# Side-chain replacements in a nanobody against ribosomal protein bS20

The target is small ribosomal subunit protein bS20 from Cyanobacteriota.

Target sequence: MANNNSAKKRIQIAERNRIQNRTYKSAMRTLMKRCFEACGAYSEKPSEDAKKDIQNSMNDAFSKIDKAVKTGVLHRNTGANQKSRLTSVVKKTIEPVVK

Starting nanobody, numbered sequentially along the chain: QVQLQESGGGLVQAGGSLRLSCTTSGRTDILVRVSWFRQAPGEEREFVGAIVIEFDIRDYADSVKGRFTISRDNAKNTFYLQMNSLKTEDTAVYYCAAAENIGGYNPREYPYWGQGTQVTVSS

A model of the two together, with the target as the first chain:
């Protein structure tokens, strides 16, 4: 009796976690793609407005990462790594390599 | 510092498929974005598609979306352009290009280029 109820609960928890992880990955790919599109626009026509668009899209991605850490979808170390990687790529676009 | 080599071009009938390869060598660790461009006779190079390497995020020109797919083989430092449902208007020299930042869709934003490979789509 208890083993059957525990097994059913574990199956339900696993499915919920799989759905949450897939939902997070899909949303994060969309937010990062939007950020990279803003980076491309800045590269083509640099301006302060274009730079703000990059910052806003980064903030949206950071907010999603923070919420994912808060809800347990991501471990905090994974969240920090994702933020660091995104920041590095954006900085390379805004601050191009000096000759 | 970074070298690119395309291969896989050729003649194919409309509706057919072809896979291009772009092998990277040298300081490949500095690369952020790999893009495919194409140039038809008498035209400027146009953006086809790109991948942001670290994030595996791909983007495509509207004219090829749903027909072309970018993939990679990290062990071989090779990026692929799978071209399906080819049309005569896809005839062009195809180039791979790479950048150390998130470049735009403009070819001048890419410091590293391959030599190009001809793709001809016959009706």
């Amino acid at each position: 009796m208890a083993n059957n109820n525990s097994a059913k609960k574990r199956i339900q928890i696993a499915e919920r976690n799989r759905i949450q992880n897939r939902t997070y990955k899909s949303a994060m790919r969309t937010l990062m793609k939007r950020c990279f599109e803003a980076c491309g626009a800045y590269s083509e026509k640099p301006s302060e407005d274009a730079k703000k668009d990059i910052q806003n899209s980064m903030n949206d991605a950071f907010s999603k990462i923070d919420k994912a850490v808060k809800t347990g979808v991501l471990h905090r170390n994974t969240g920090a790594n994702q933020k660091s990687r995104l920041t590095s790529v954006v900085k390379k676009t805004i601050e191009p390599v000096v000759k | 510092q970074v070298q690119l080599q395309e291969s896989g071009g050729g003649l194919v009938q409309a509706g057919g498929s072809l896979r291009l390869s772009c092998t990277t060598s040298g300081r490949t660790d500095i690369l952020v974005r790999v893009s495919w461009f194409r140039q038809a006779p008498g035209e400027e190079r146009e953006f086809v598609g790109a991948i942001v390497i670290e994030f595996d995020i791909r983007d495509y020109a509207d004219s090829v979306k749903g027909r072309f797919t970018i993939s990679r083989d990290n062990a071989k430092n090779t990026f692929y352009l799978q071209m399906n449902s080819l049309k005569t208007e896809d005839t062009a020299v195809y180039y791979c290009a790479a950048a150390e930042n998130i470049g735009g869709y403009n070819p001048r934003e890419y410091p590293y280029w391959g030599q190009g490979t001809q793709v001809t789509v016959s009706s």

Nothing here has been measured: all structures and effects on binding are a model's predictions.

## CDR3 and the target's C-terminal end

The first step makes two replacements in the binder's CDR3, E100A and N101Y. E100 only grazes target K92 and V97, while N101 rests against K92 and T93. The variant is predicted to bind far better and becomes the reference, the design on which further replacements are made. Y101 lies against target T93, P96 and K99, and binder N106 gains contact with target E44. The larger ring probably covers more surface, though A100 may share the credit.

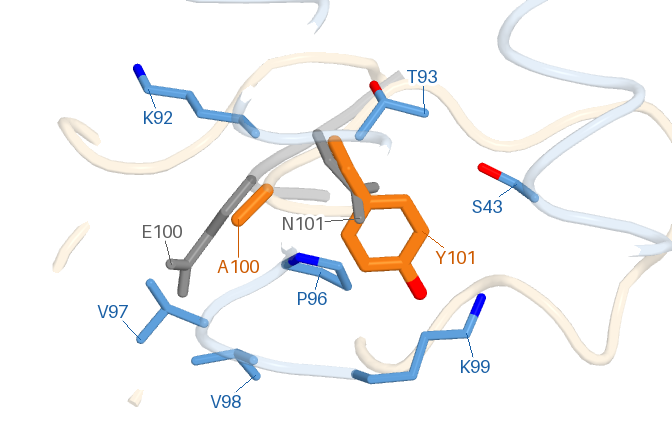
N101Y and E100A, with old side chains in gray, new ones in orange and target residues, including K92, T93 and P96, in blue. The close-ups each come from a single predicted structure, whose polar contacts are dashed; the description keeps to bonds found in a majority of the models.

## CDR2 and CDR3 along the target helix from R29 to E44

Next come R33Q in CDR1 and R58T in CDR2. Binder R33 has no lasting target contact, and R58 sits near target R29. The modelled interface improves, making this the new reference. T58 forms a backbone hydrogen bond with target K33. Relief of repulsion between the two arginines plausibly outweighs some packing lost elsewhere.

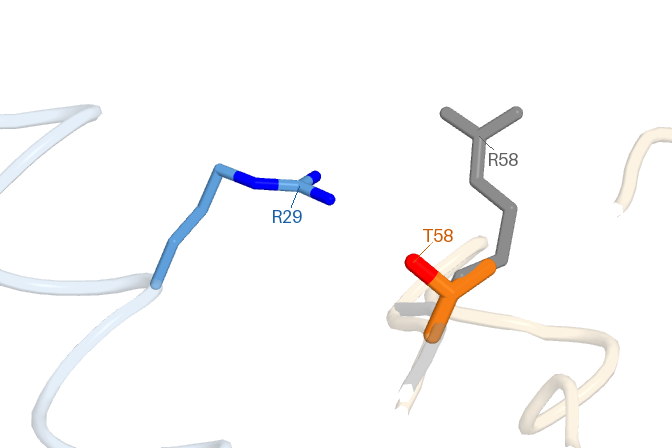
R58T beside target R29.

D59W is then paired with G103Q. Binder D59 lies near the like-charged target E37, and G103 brushes target G40 and S43. The pair is predicted to be harmful and is dropped. W59 reaches target F36, but the binder loses the T58 hydrogen bond and some packing by Y101 and E109. The added bulk may shift both loops.

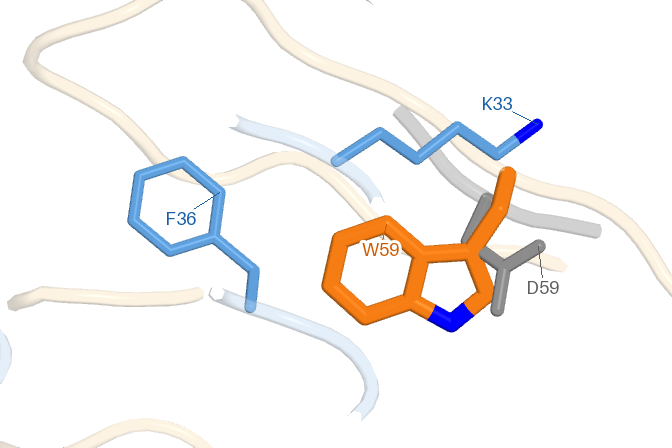
D59W with target K33 and F36.

The following step combines D56N and N106F. Binder D56 makes a backbone hydrogen bond with target R29, while N106 is in faint contact with target E44. This design is expected to be a far weaker binder. The model cannot place it reliably, so there are no contacts to explain the loss.

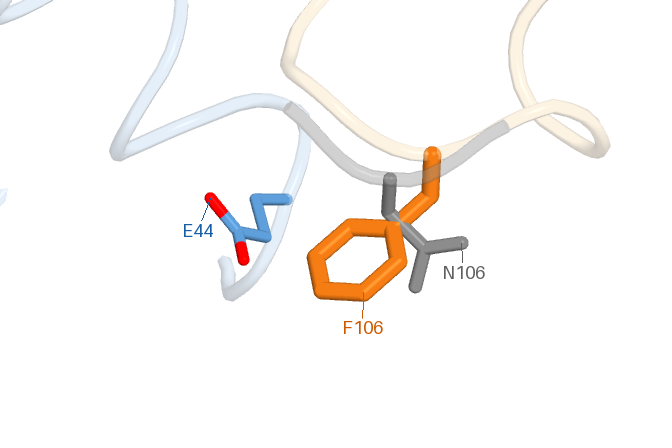
N106F beside target E44.

G103K and Y105M both alter CDR3, where G103 skims target G40 and S43 and Y105 has a backbone hydrogen bond with E44. Together they are predicted to destabilize the complex severely. No dependable binding geometry emerges, and either replacement could be responsible.

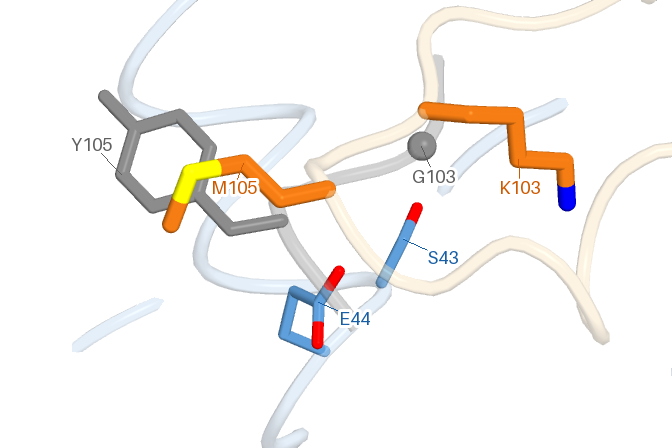
Y105M and G103K with target S43 and E44.

With the reference unchanged, I102Y is tried alongside P111Y. Binder I102 nestles among target F36, C39 and V89 and makes backbone hydrogen bonds with S43 and T93, whereas P111 has no regular partner. The variant is predicted to bind far worse, and its placement is uncertain. Tyrosine may be too large and polar for the hydrophobic site, although losing the proline could also disturb CDR3.

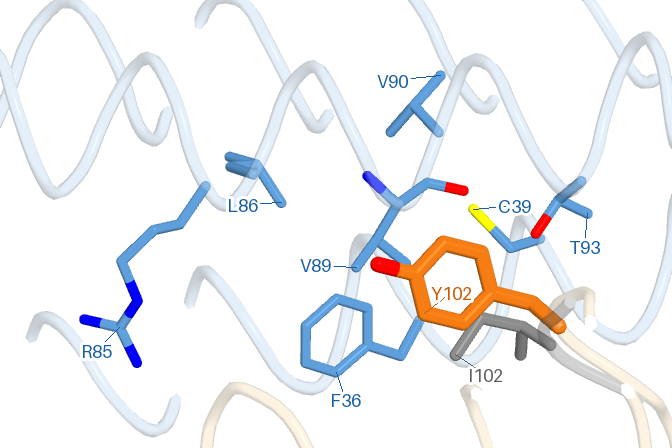
I102Y, laid onto the reference pose, among target F36, C39, V89 and T93.

D59F and E109N replace two acidic binder residues. D59 is near target E37, and E109 lies against target S43 and E44, hydrogen-bonding to the E44 backbone despite their like charges. The result is expected to be a stronger binder and becomes the reference. F59 contacts target K33, F36 and E37, and N109 bonds to the S43 backbone. Binder F55 also reaches target V89, and N106 gains a backbone hydrogen bond with E44. Less repulsion from the target's glutamates is a likely contributor.

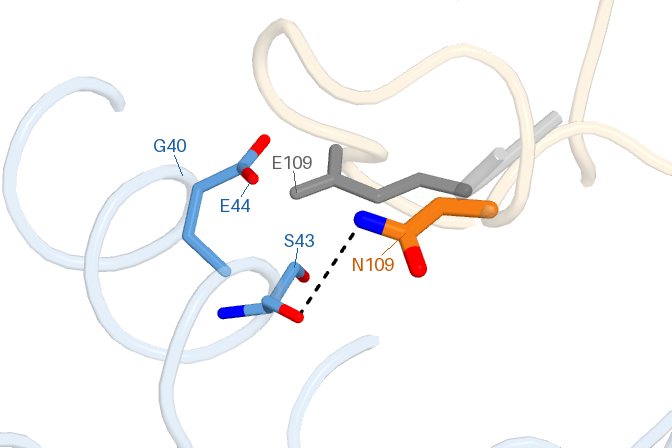
E109N with target G40, S43 and E44.

## The CDR2 tip and the CDR3 rim

The next step introduces F55T and G104N. Binder F55 sits among target M32, F36, R85 and V89, while G104 lightly touches G40 and E44. The modelled interface deteriorates. N104 settles against target G40, but T55 retains only F36, and the salt bridge from binder E54 to target R85 disappears, as do the backbone hydrogen bonds of D56 and Y105. Threonine is probably too small to span this patch.

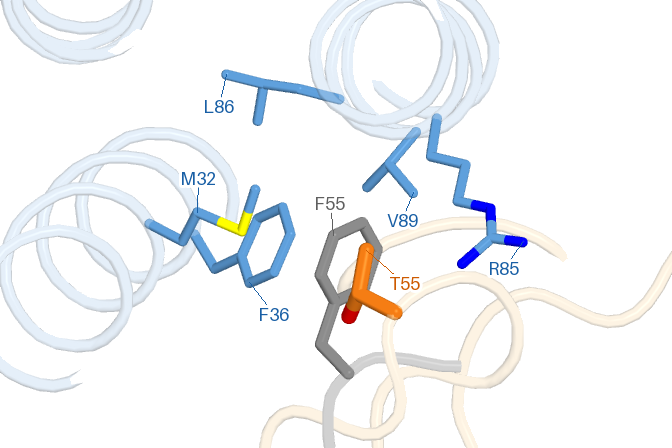
F55T among target M32, F36, R85, L86 and V89.

D56E comes with A100Q. Binder D56 has its backbone hydrogen bond with target R29, and A100 hardly meets target K92. The replacements are predicted to be harmless but bring no gain, so the reference stays. Both new residues repeat the old contacts, suggesting that neither position depends closely on side-chain length.

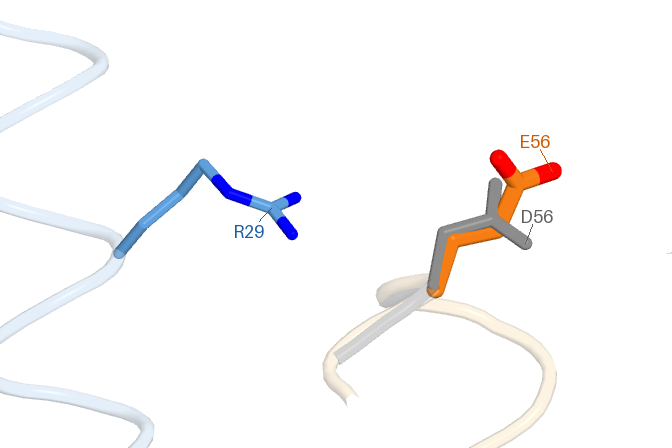
D56E beside target R29.

V52L and F55Y enlarge two binder residues that share target F36, with F55 also touching M32, R85 and V89. This variant is predicted to bind much worse. L52 keeps F36, but Y55 leaves F36 and V89 and hydrogen-bonds to the backbone of target Q82 and L86. Binder I57 loses F36 too, and T58 loses its hydrogen bond. Accommodating the hydroxyl or the longer leucine may displace CDR2, at a cost the new bonds do not repay.

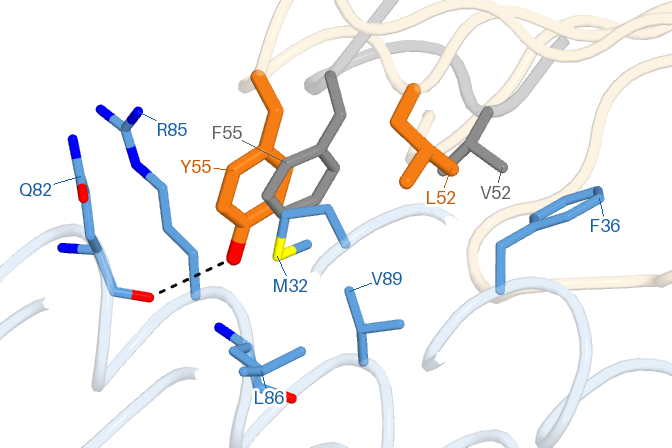
F55Y and V52L with target M32, F36, Q82, R85 and L86.

Another step joins D56Y to G104A. Binder D56 bonds with target R29, and G104 just reaches target G40 and E44. Predicted binding is about the same, and neither replacement is kept. Y56 preserves the backbone hydrogen bond, which apparently needs no particular side chain. A104 fits against G40 and E44, while binder F55 slips off target V89.

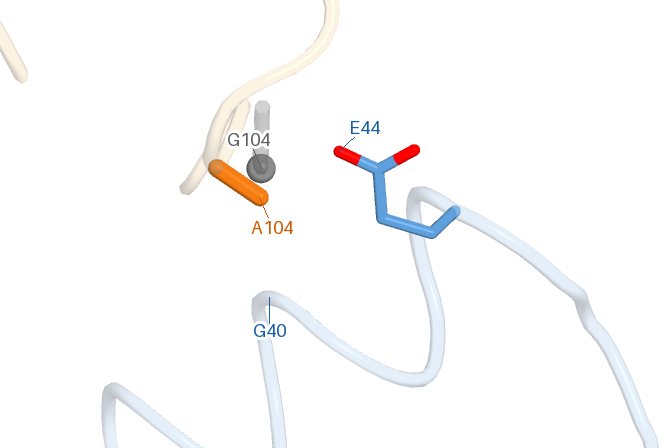
G104A with target G40 and E44.

## Target F36 and the acidic edge beside it

F59D and N109V revisit two binder positions. F59 rests on target K33, F36 and E37, and N109 bonds to the S43 backbone. The modelled interface holds roughly level, and the reference stands. D59 again faces the like charge of E37, while V109 leans on S43 and E44. Since restoring aspartate costs little here, the earlier gain probably owes more to removing E109 than to adding F59.

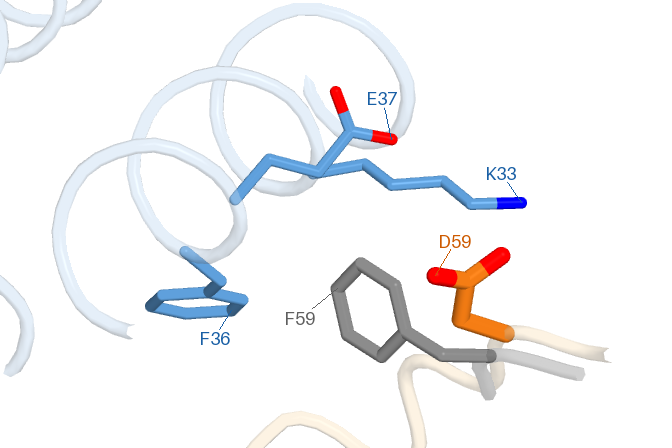
F59D with target K33, F36 and E37.

F55W is combined with N106H. Binder F55 occupies the patch formed by target M32, F36, R85 and V89, and N106 has a backbone hydrogen bond with E44. The pair is predicted to be neutral and is not carried forward. W55 keeps those partners and adds target L86 and a backbone hydrogen bond with R29, though binder E54 loses its backbone bond with R85. H106 bonds as N106 does. The patch seems to have room for a larger aromatic ring.

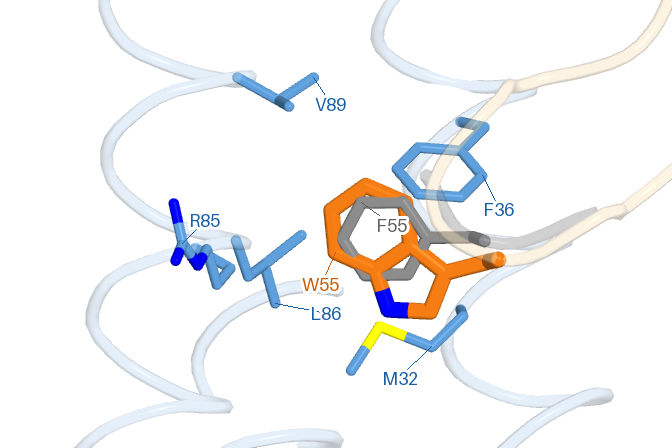
F55W among target M32, F36, R85, L86 and V89.

F59L and I102A shrink two binder side chains that meet target F36. F59 also touches K33 and E37, and I102 touches C39 and V89. The change is predicted to destabilize the complex. L59 retains only K33, and A102 keeps its backbone hydrogen bonds but packs against C39 alone. Because position 59 tolerates aspartate, lost hydrophobic contact at 102 is the likelier cause.

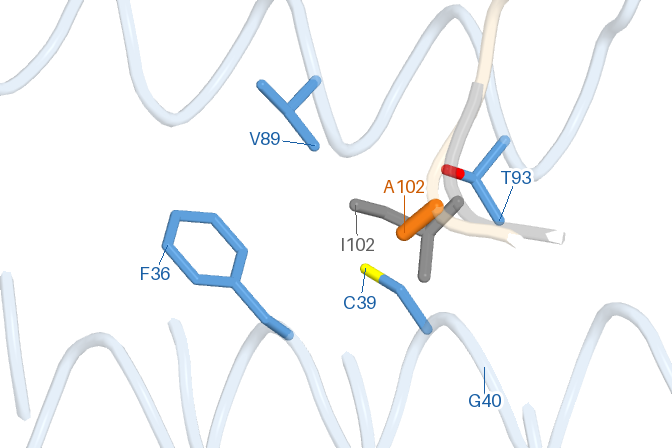
I102A among target F36, C39, V89 and T93.

G103P and Y105R follow in CDR3. G103 grazes target S43 and E44, and Y105 makes a backbone hydrogen bond with E44. The variant is expected to bind about as well as the reference, which is retained. R105 keeps the bond and P103 stays at the margin. Neither original residue appears essential, which leaves the loss with G103K and Y105M unexplained.

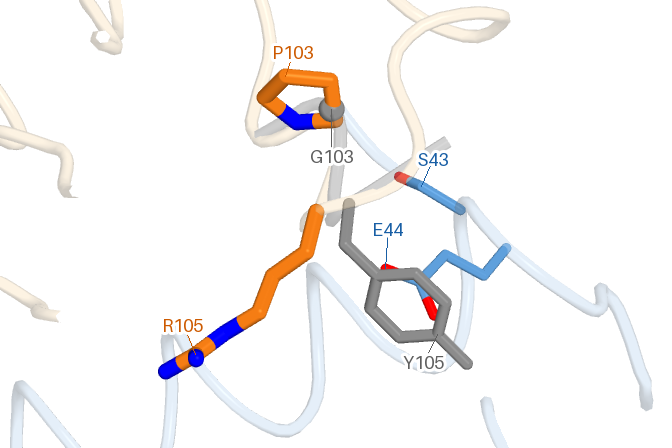
G103P and Y105R with target S43 and E44.

F55L and I102F remove an aromatic ring from CDR2 and add one to CDR3. Both original residues contact target F36 and V89, with F55 also on M32 and R85 and I102 on C39. The modelled interface deteriorates sharply. L55 loses V89, and F102 lies on F36 and T93, giving up C39, V89 and the bond with S43. Binder D56, I57 and F59 also lose contacts. A ring may fit poorly at 102, though the smaller leucine at 55 could contribute.

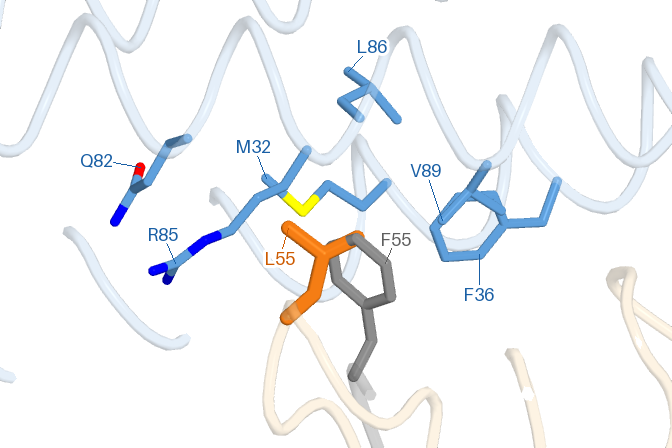
F55L among target M32, F36, R85 and V89.

## The interface as a whole

The best design in the series carries R33Q, R58T, D59F, E100A, N101Y and E109N, and is predicted to bind far better than the starting nanobody.

Its sequence: QVQLQESGGGLVQAGGSLRLSCTTSGRTDILVQVSWFRQAPGEEREFVGAIVIEFDITFYADSVKGRFTISRDNAKNTFYLQMNSLKTEDTAVYYCAAAAYIGGYNPRNYPYWGQGTQVTVSS

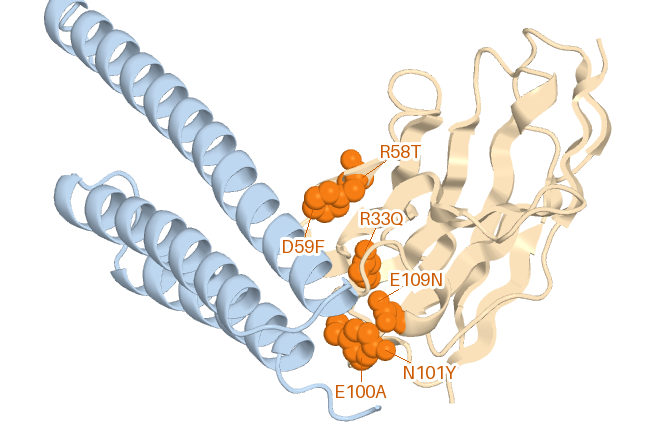
The final complex, with the target in pale blue, the binder in pale orange and side chains that differ from the start as orange spheres.

The predictions favor a binder that covers the hydrophobic surface around target M32, F36, C39 and V89. Binder F55 and I102 appear to carry this core, supported by V32, V52 and I57. Position 55 suits phenylalanine or tryptophan, position 102 suits isoleucine, and tyrosine at 101 extends the interface to target T93 and P96.

Around the core, the predictions favor compatible charges: E54 opposite target R85, and uncharged residues at 58 and 109, near target R29 and E44. Binder positions 56, 105 and 106 make backbone hydrogen bonds and accept some quite different side chains.

Because replacements come in pairs, individual blame remains an inference. Still, the predictions argue against threonine, leucine or tyrosine at 55, alanine or an aromatic ring at 102, and the combinations D59W with G103Q, D56N with N106F, and G103K with Y105M.